Student: The target is an anti-sigma factor antagonist from Cytophagales.

Target sequence: MVEISTKEEADYCLIEVNGEVDASSSIELDDAIKAALEKKLNLLIDLQKLDYISSAGLGVFISYLEEFKENERKMILFGLQPKVREVFEILGLQHIIKMVDTKSEGIDAV

Starting minibinder sequence: DDDDDEIIKVAKKALKQYRKEMKKLVKAFKKTKSKKTRKLIIKAIKDIIALLADILEAAKGSEVYDEIAQEIRDFFTELMEELAQ

Predicted complex (target, then binder):
Amino acid sequence: MVEISTKEEADYCLIEVNGEVDASSSIELDDAIKAALEKKLNLLIDLQKLDYISSAGLGVFISYLEEFKENERKMILFGLQPKVREVFEILGLQHIIKMVDTKSEGIDAV
Amino acid sequence: DDDDDEIIKVAKKALKQYRKEMKKLVKAFKKTKSKKTRKLIIKAIKDIIALLADILEAAKGSEVYDEIAQEIRDFFTELMEELAQ
Repeated sequence: MVEISTKEEADYCLIEVNGEVDASSSIELDDAIKAALEKKLNLLIDLQKLDYISSAGLGVFISYLEEFKENERKMILFGLQPKVREVFEILGLQHIIKMVDTKSEGIDAV
Repeated sequence: DDDDDEIIKVAKKALKQYRKEMKKLVKAFKKTKSKKTRKLIIKAIKDIIALLADILEAAKGSEVYDEIAQEIRDFFTELMEELAQ
């Protein structure tokens, strides 16, 4: 079960992810990211309440890297909990996805 | 214990195969200037990462989890060294 909310600010779109992203709920995450990209907004993704993410969910983030680069927009993740961050780091994702600790760091990186 | 040894053996074999393929993909990504080709390569890389994530998830809670996680970390460390060249 996941709850995803989207909030547009002047300089960025904020997506908040609450709960677990599995194969079925990764579709909701994909839809939210796609909508931000279509509006040509920089994107901050708040993962402070993300408890679990499957390979399908990880794939959603990876699939958008080139598209954000092509649109000259940034996709920045922040607030990964230690156990989820460990999975990202084992899989080397910190080398290809912009990840910061806090929302303010994410805003500064926009 | 015997099941744990088999799990790590299977994981190491899969990692050896994916290491070879991933190196080819990264090398191709660094060479190409085609936006279409870069997207295809990223999709292939994503698929390999998803498979490694599945291997890691399958090991979750087992006594071999840390060893499998370290093998995957080493996989990406070697990959990043290749990319830096």

Tutor: Every structure and change in binding described here is computed rather than measured.

Student: The first trial changes the binder's K to R at position 39 and E to M at position 71. What happens?

Tutor: The design is predicted to bind better and becomes the parent. On helix 2, R39 keeps lysine's salt bridge to target E70, which binder K35 now also touches. M71, on helix 3, has no steady target contact, and binder R73 loses target E86 and I90. Neither substitution can be credited alone.

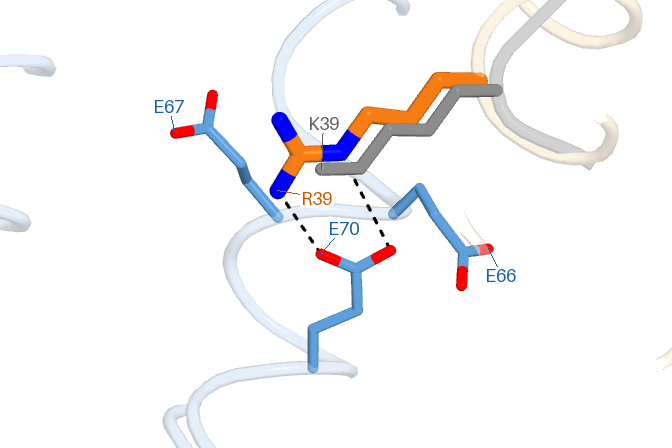
K to R at position 39, with the old side chain gray, the new one orange and target E66, E67 and E70 blue. Throughout, dashed lines are the polar contacts of just the one model drawn; the discussion ignores those that don't recur across predictions.

Student: What about F to I at position 29 and A to L at position 53?

Tutor: Predicted affinity is far lower. In the parent, F29 on helix 1 rests against target E66, and A53 on helix 2 against target S55 and L91. The variant cannot be placed reliably, so crowding by leucine is only a possibility.

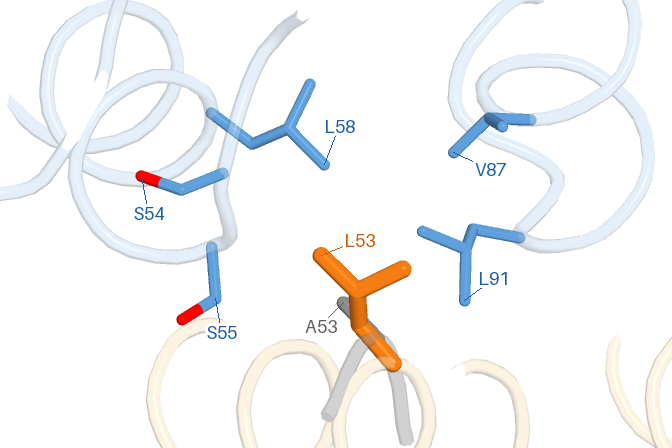
A to L at position 53, with target S54, S55, L58, V87 and L91.

Student: And R to Q at position 39 with A to V at position 53?

Tutor: This is predicted to bind far worse, with no dependable model of the complex. Glutamine lacks the charge that pairs with target E70, and branched valine may fit poorly where alanine sits.

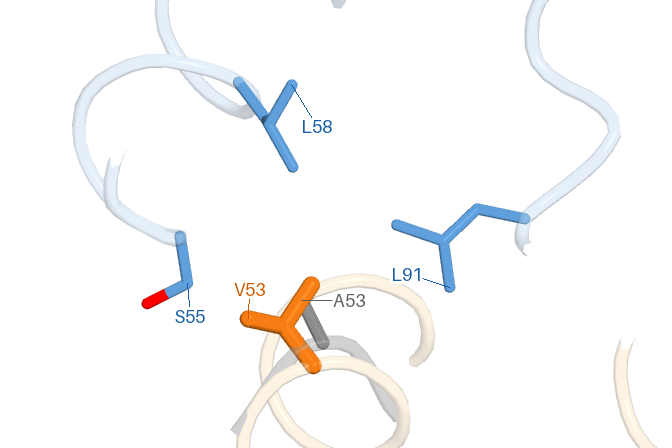
A to V at position 53, with target S55, L58 and L91.

Student: How about R to Y at position 38, D to N at position 54 and I to V at position 72?

Tutor: Together they are expected to reduce affinity greatly. Y38 gives up arginine's salt bridge to target E66, and N54 loses the hydrogen bond to target S55. V72, on helix 3, keeps target I90 and adds L91. The lost polar contacts are plausible causes.

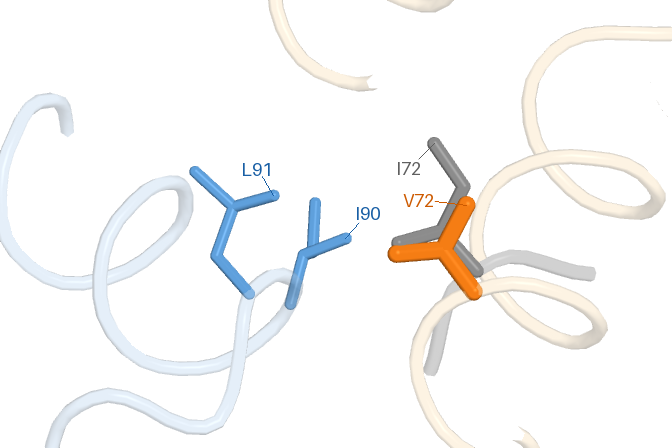
I to V at position 72, with target I90 and L91.

Student: What follows from I to L at position 7 and A to V at position 50?

Tutor: Predicted affinity is higher, and both carry forward. Position 7, on helix 1, has no steady target contact either way. On helix 2, V50 packs against target S55, which alanine only grazes, so it may fill spare room. Binder R39 also gains a salt bridge to target E67, and binder R73 returns to target I90.

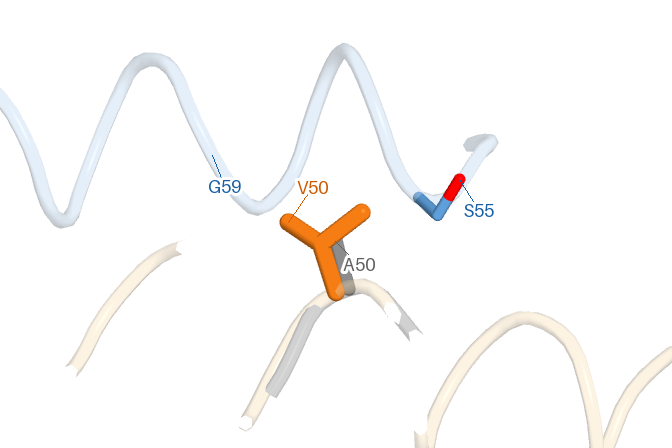
A to V at position 50, with target S55 and G59.

Student: Then K to R at position 35, A to G at position 44 and L to V at position 52?

Tutor: That design is predicted to bind far worse. R35 only brushes target E70, where lysine packs, and binder R38 and R39 lose salt bridges to target E66 and E67, respectively. Positions 44 and 52 have little or no target contact, but glycine and valine could destabilize helix 2.

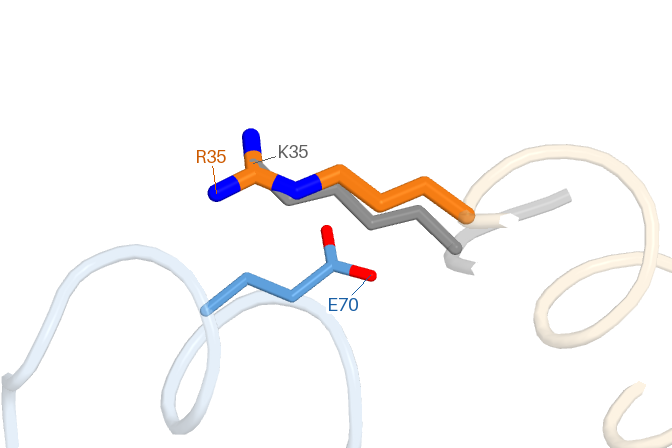
K to R at position 35, with target E70.

Student: What of D to Y at position 54 and F to L at position 76?

Tutor: Predicted affinity is much lower, and the binder's placement is uncertain. The parent's D54 hydrogen-bonds to target S55, while its F76, on helix 3, covers target L91 and G92. Disturbing either could be costly.

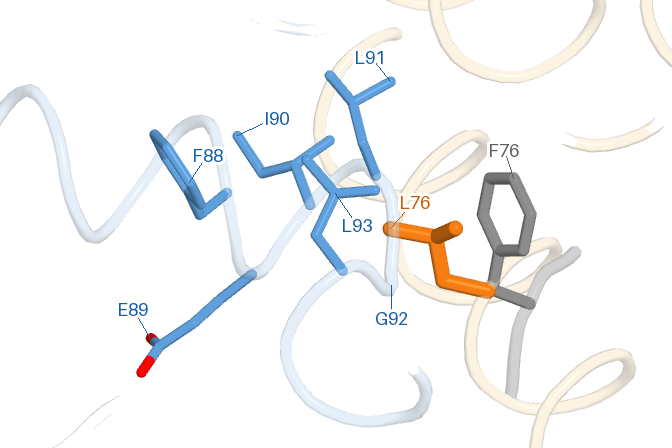
F to L at position 76, laid onto the parent's pose, with target residues F88 through L93.

Student: And F to Y at position 29 with L to G at position 56?

Tutor: The pair is expected to reduce affinity. Y29 adds hydrogen bonds to target E66 and K69, but G56 loses leucine's contact with target I90. Removing that hydrophobic side chain, and perhaps loosening helix 2, may outweigh the new bonds.

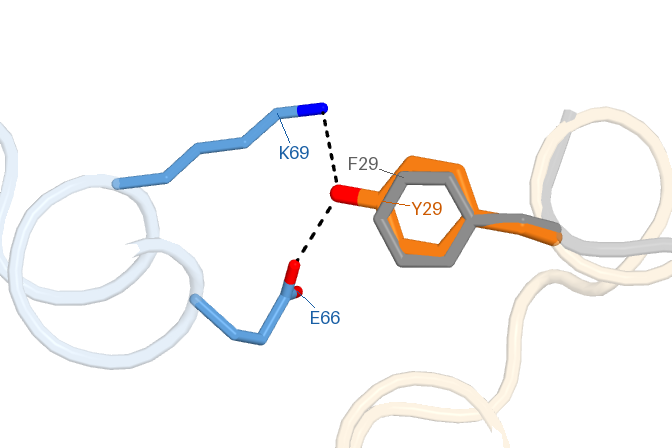
F to Y at position 29, with target E66 and K69.

Student: How do A to V at position 69 and I to V at position 72 fare?

Tutor: The variant is predicted to bind much worse. Both helix 3 positions still touch target I90, and binder I49 and L56 gain target L91, so the contacts don't explain it.

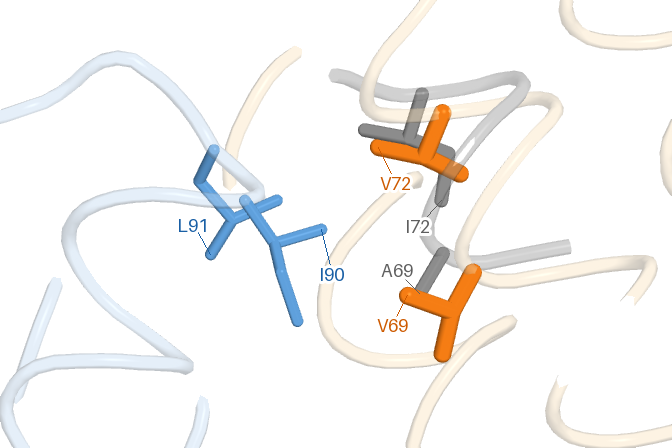
A to V at position 69 and I to V at position 72, with target I90 and L91.

Student: What about F to H at position 29, E to D at position 57 and E to I at position 81?

Tutor: These are expected to enhance affinity, and the design becomes the parent. H29 keeps the packing against target E66 and adds a hydrogen bond. On helix 3, I81 reaches target H95, where glutamate has no steady contact. D57, like glutamate, only skims target Y52. Binder I42, I49 and M80 gain target E66, L91 and G92, respectively, though binder F76 loses G92. The benefit may be shared.

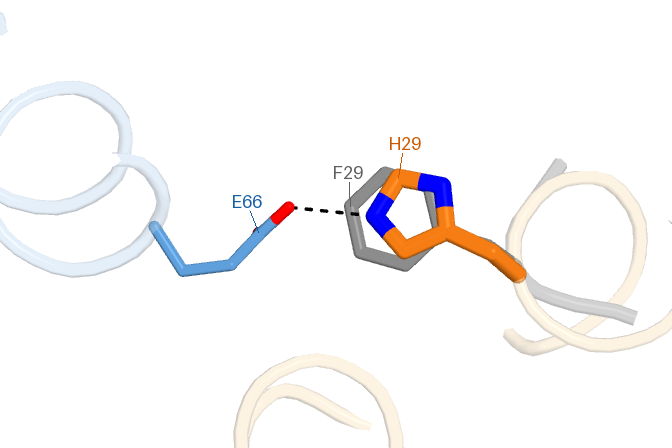
F to H at position 29, with target E66.

Student: And K to R at position 35 with I to H at position 42?

Tutor: Predicted affinity is far lower. On helix 2, H42 hydrogen-bonds to target E66 but loses isoleucine's hydrophobic contact with target I62. R35 leaves target E70, and binder R39 leaves target E67. Both trials with R35 fare badly, which casts suspicion on it without isolating it.

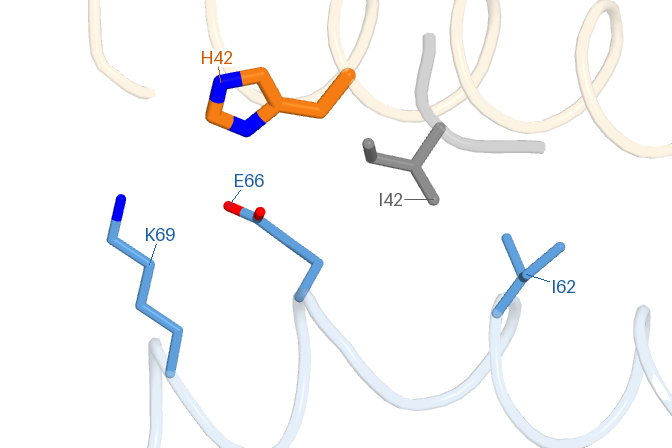
I to H at position 42, with target I62, E66 and K69.

Student: What comes of R to Y at position 39 and I to V at position 42?

Tutor: The design is predicted to bind worse. Y39 lies against target E66 and E67 but cannot replace the salt bridges to E67 and E70. The shorter V42 hardly reaches target I62 and E66. Charge and reach may both matter.

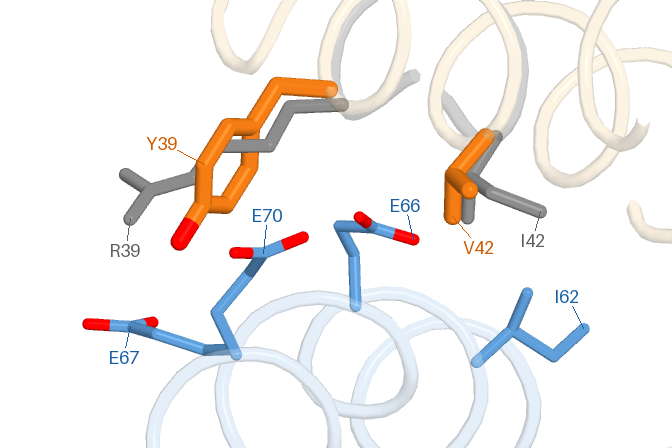
R to Y at position 39 and I to V at position 42, with target I62, E66, E67 and E70.

Student: How about K to F at position 46 and A to F at position 53?

Tutor: They are expected to reduce affinity sharply. On helix 2, F46 adds target L58 to G59 and I62, while F53 adds target S54, L58 and V87. However, binder I49 loses target I62, and binder R39 loses target E67. The rings may prop the surfaces apart.

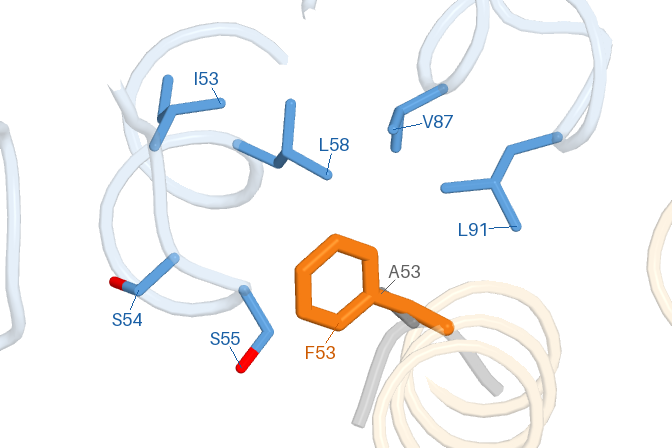
A to F at position 53, with target I53, S54, S55, L58, V87 and L91.

Student: And V to N at position 50 with L to N at position 56?

Tutor: Predicted affinity is lower, and the binder sits differently. N50 trades packing on target S55 for a hydrogen bond, while N56 scarcely meets target I90. A polar amide probably suits that hydrophobic side chain less than leucine does.

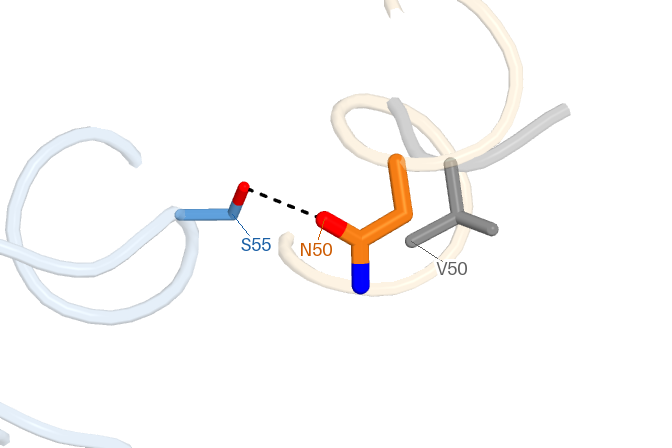
V to N at position 50, with target S55 and the parent laid onto the new pose.

Student: What about R to F at position 38, R to Q at position 39 and I to V at position 49?

Tutor: This combination is predicted to bind worse. F38 keeps target E66 and adds K69, while Q39 exchanges its salt bridges for a hydrogen bond to E66. Binder H29 and I42 lose that glutamate, and V49 keeps target I62 and L93 but loses L91. A new salt bridge from binder K35 to target E70 apparently does not compensate.

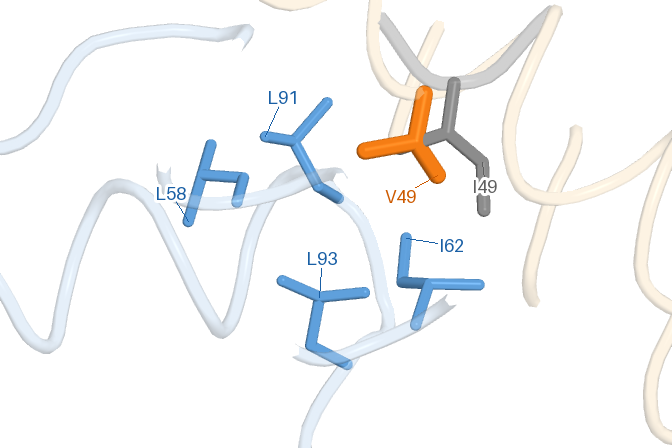
I to V at position 49, with target L58, I62, L91 and L93.

Student: And R to H at position 39 with D to M at position 57?

Tutor: Predicted affinity is lower. M57 gains packing on target S54 and S55, whereas aspartate only grazes target Y52. H39 touches target E66, E67 and E70 and hydrogen-bonds to E70, but the salt bridges disappear. Mostly neutral histidine probably suits this acidic patch less well.

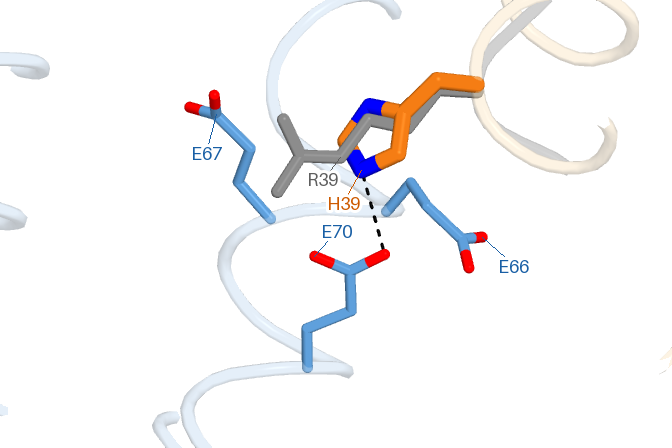
R to H at position 39, with target E66, E67 and E70.

Student: Which design is best overall?

Tutor: The one from the tenth trial, which is predicted to bind far better than the start. It carries L7, H29, R39, V50, D57, M71 and I81.

Final sequence: DDDDDELIKVAKKALKQYRKEMKKLVKAHKKTKSKKTRRLIIKAIKDIIVLLADILDAAKGSEVYDEIAQMIRDFFTELMIELAQ

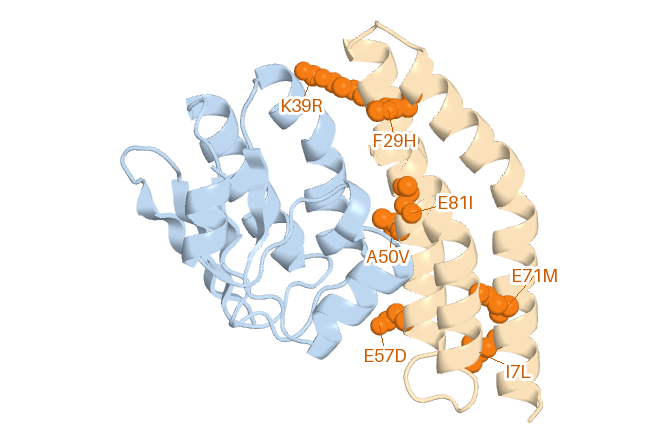
The final complex, target pale blue and binder pale orange, with side chains that differ from the start as orange spheres.

Student: What does this target want from a binder?

Tutor: The substitutions come in groups, so each lesson is an inference. At the target's acidic E66, E67 and E70, the predictions favor positive binder residues, K35, R38 and especially R39, alongside hydrogen-bonding H29. Across target I62, I90, L91 and L93, they favor the binder's hydrophobic I42, I49, L56, A69, I72 and F76, with M80 and I81 extending to target H95. Around target S55, they favor a close fit from binder V50, small A53 and hydrogen-bonding D54.

They disfavor designs that enlarge A53, neutralize R39, put arginine at position 35, replace D54, trim the interface isoleucines to valine, or make L56 tiny or polar. Added contacts often fail to raise predicted affinity when existing salt bridges or hydrophobic packing are lost.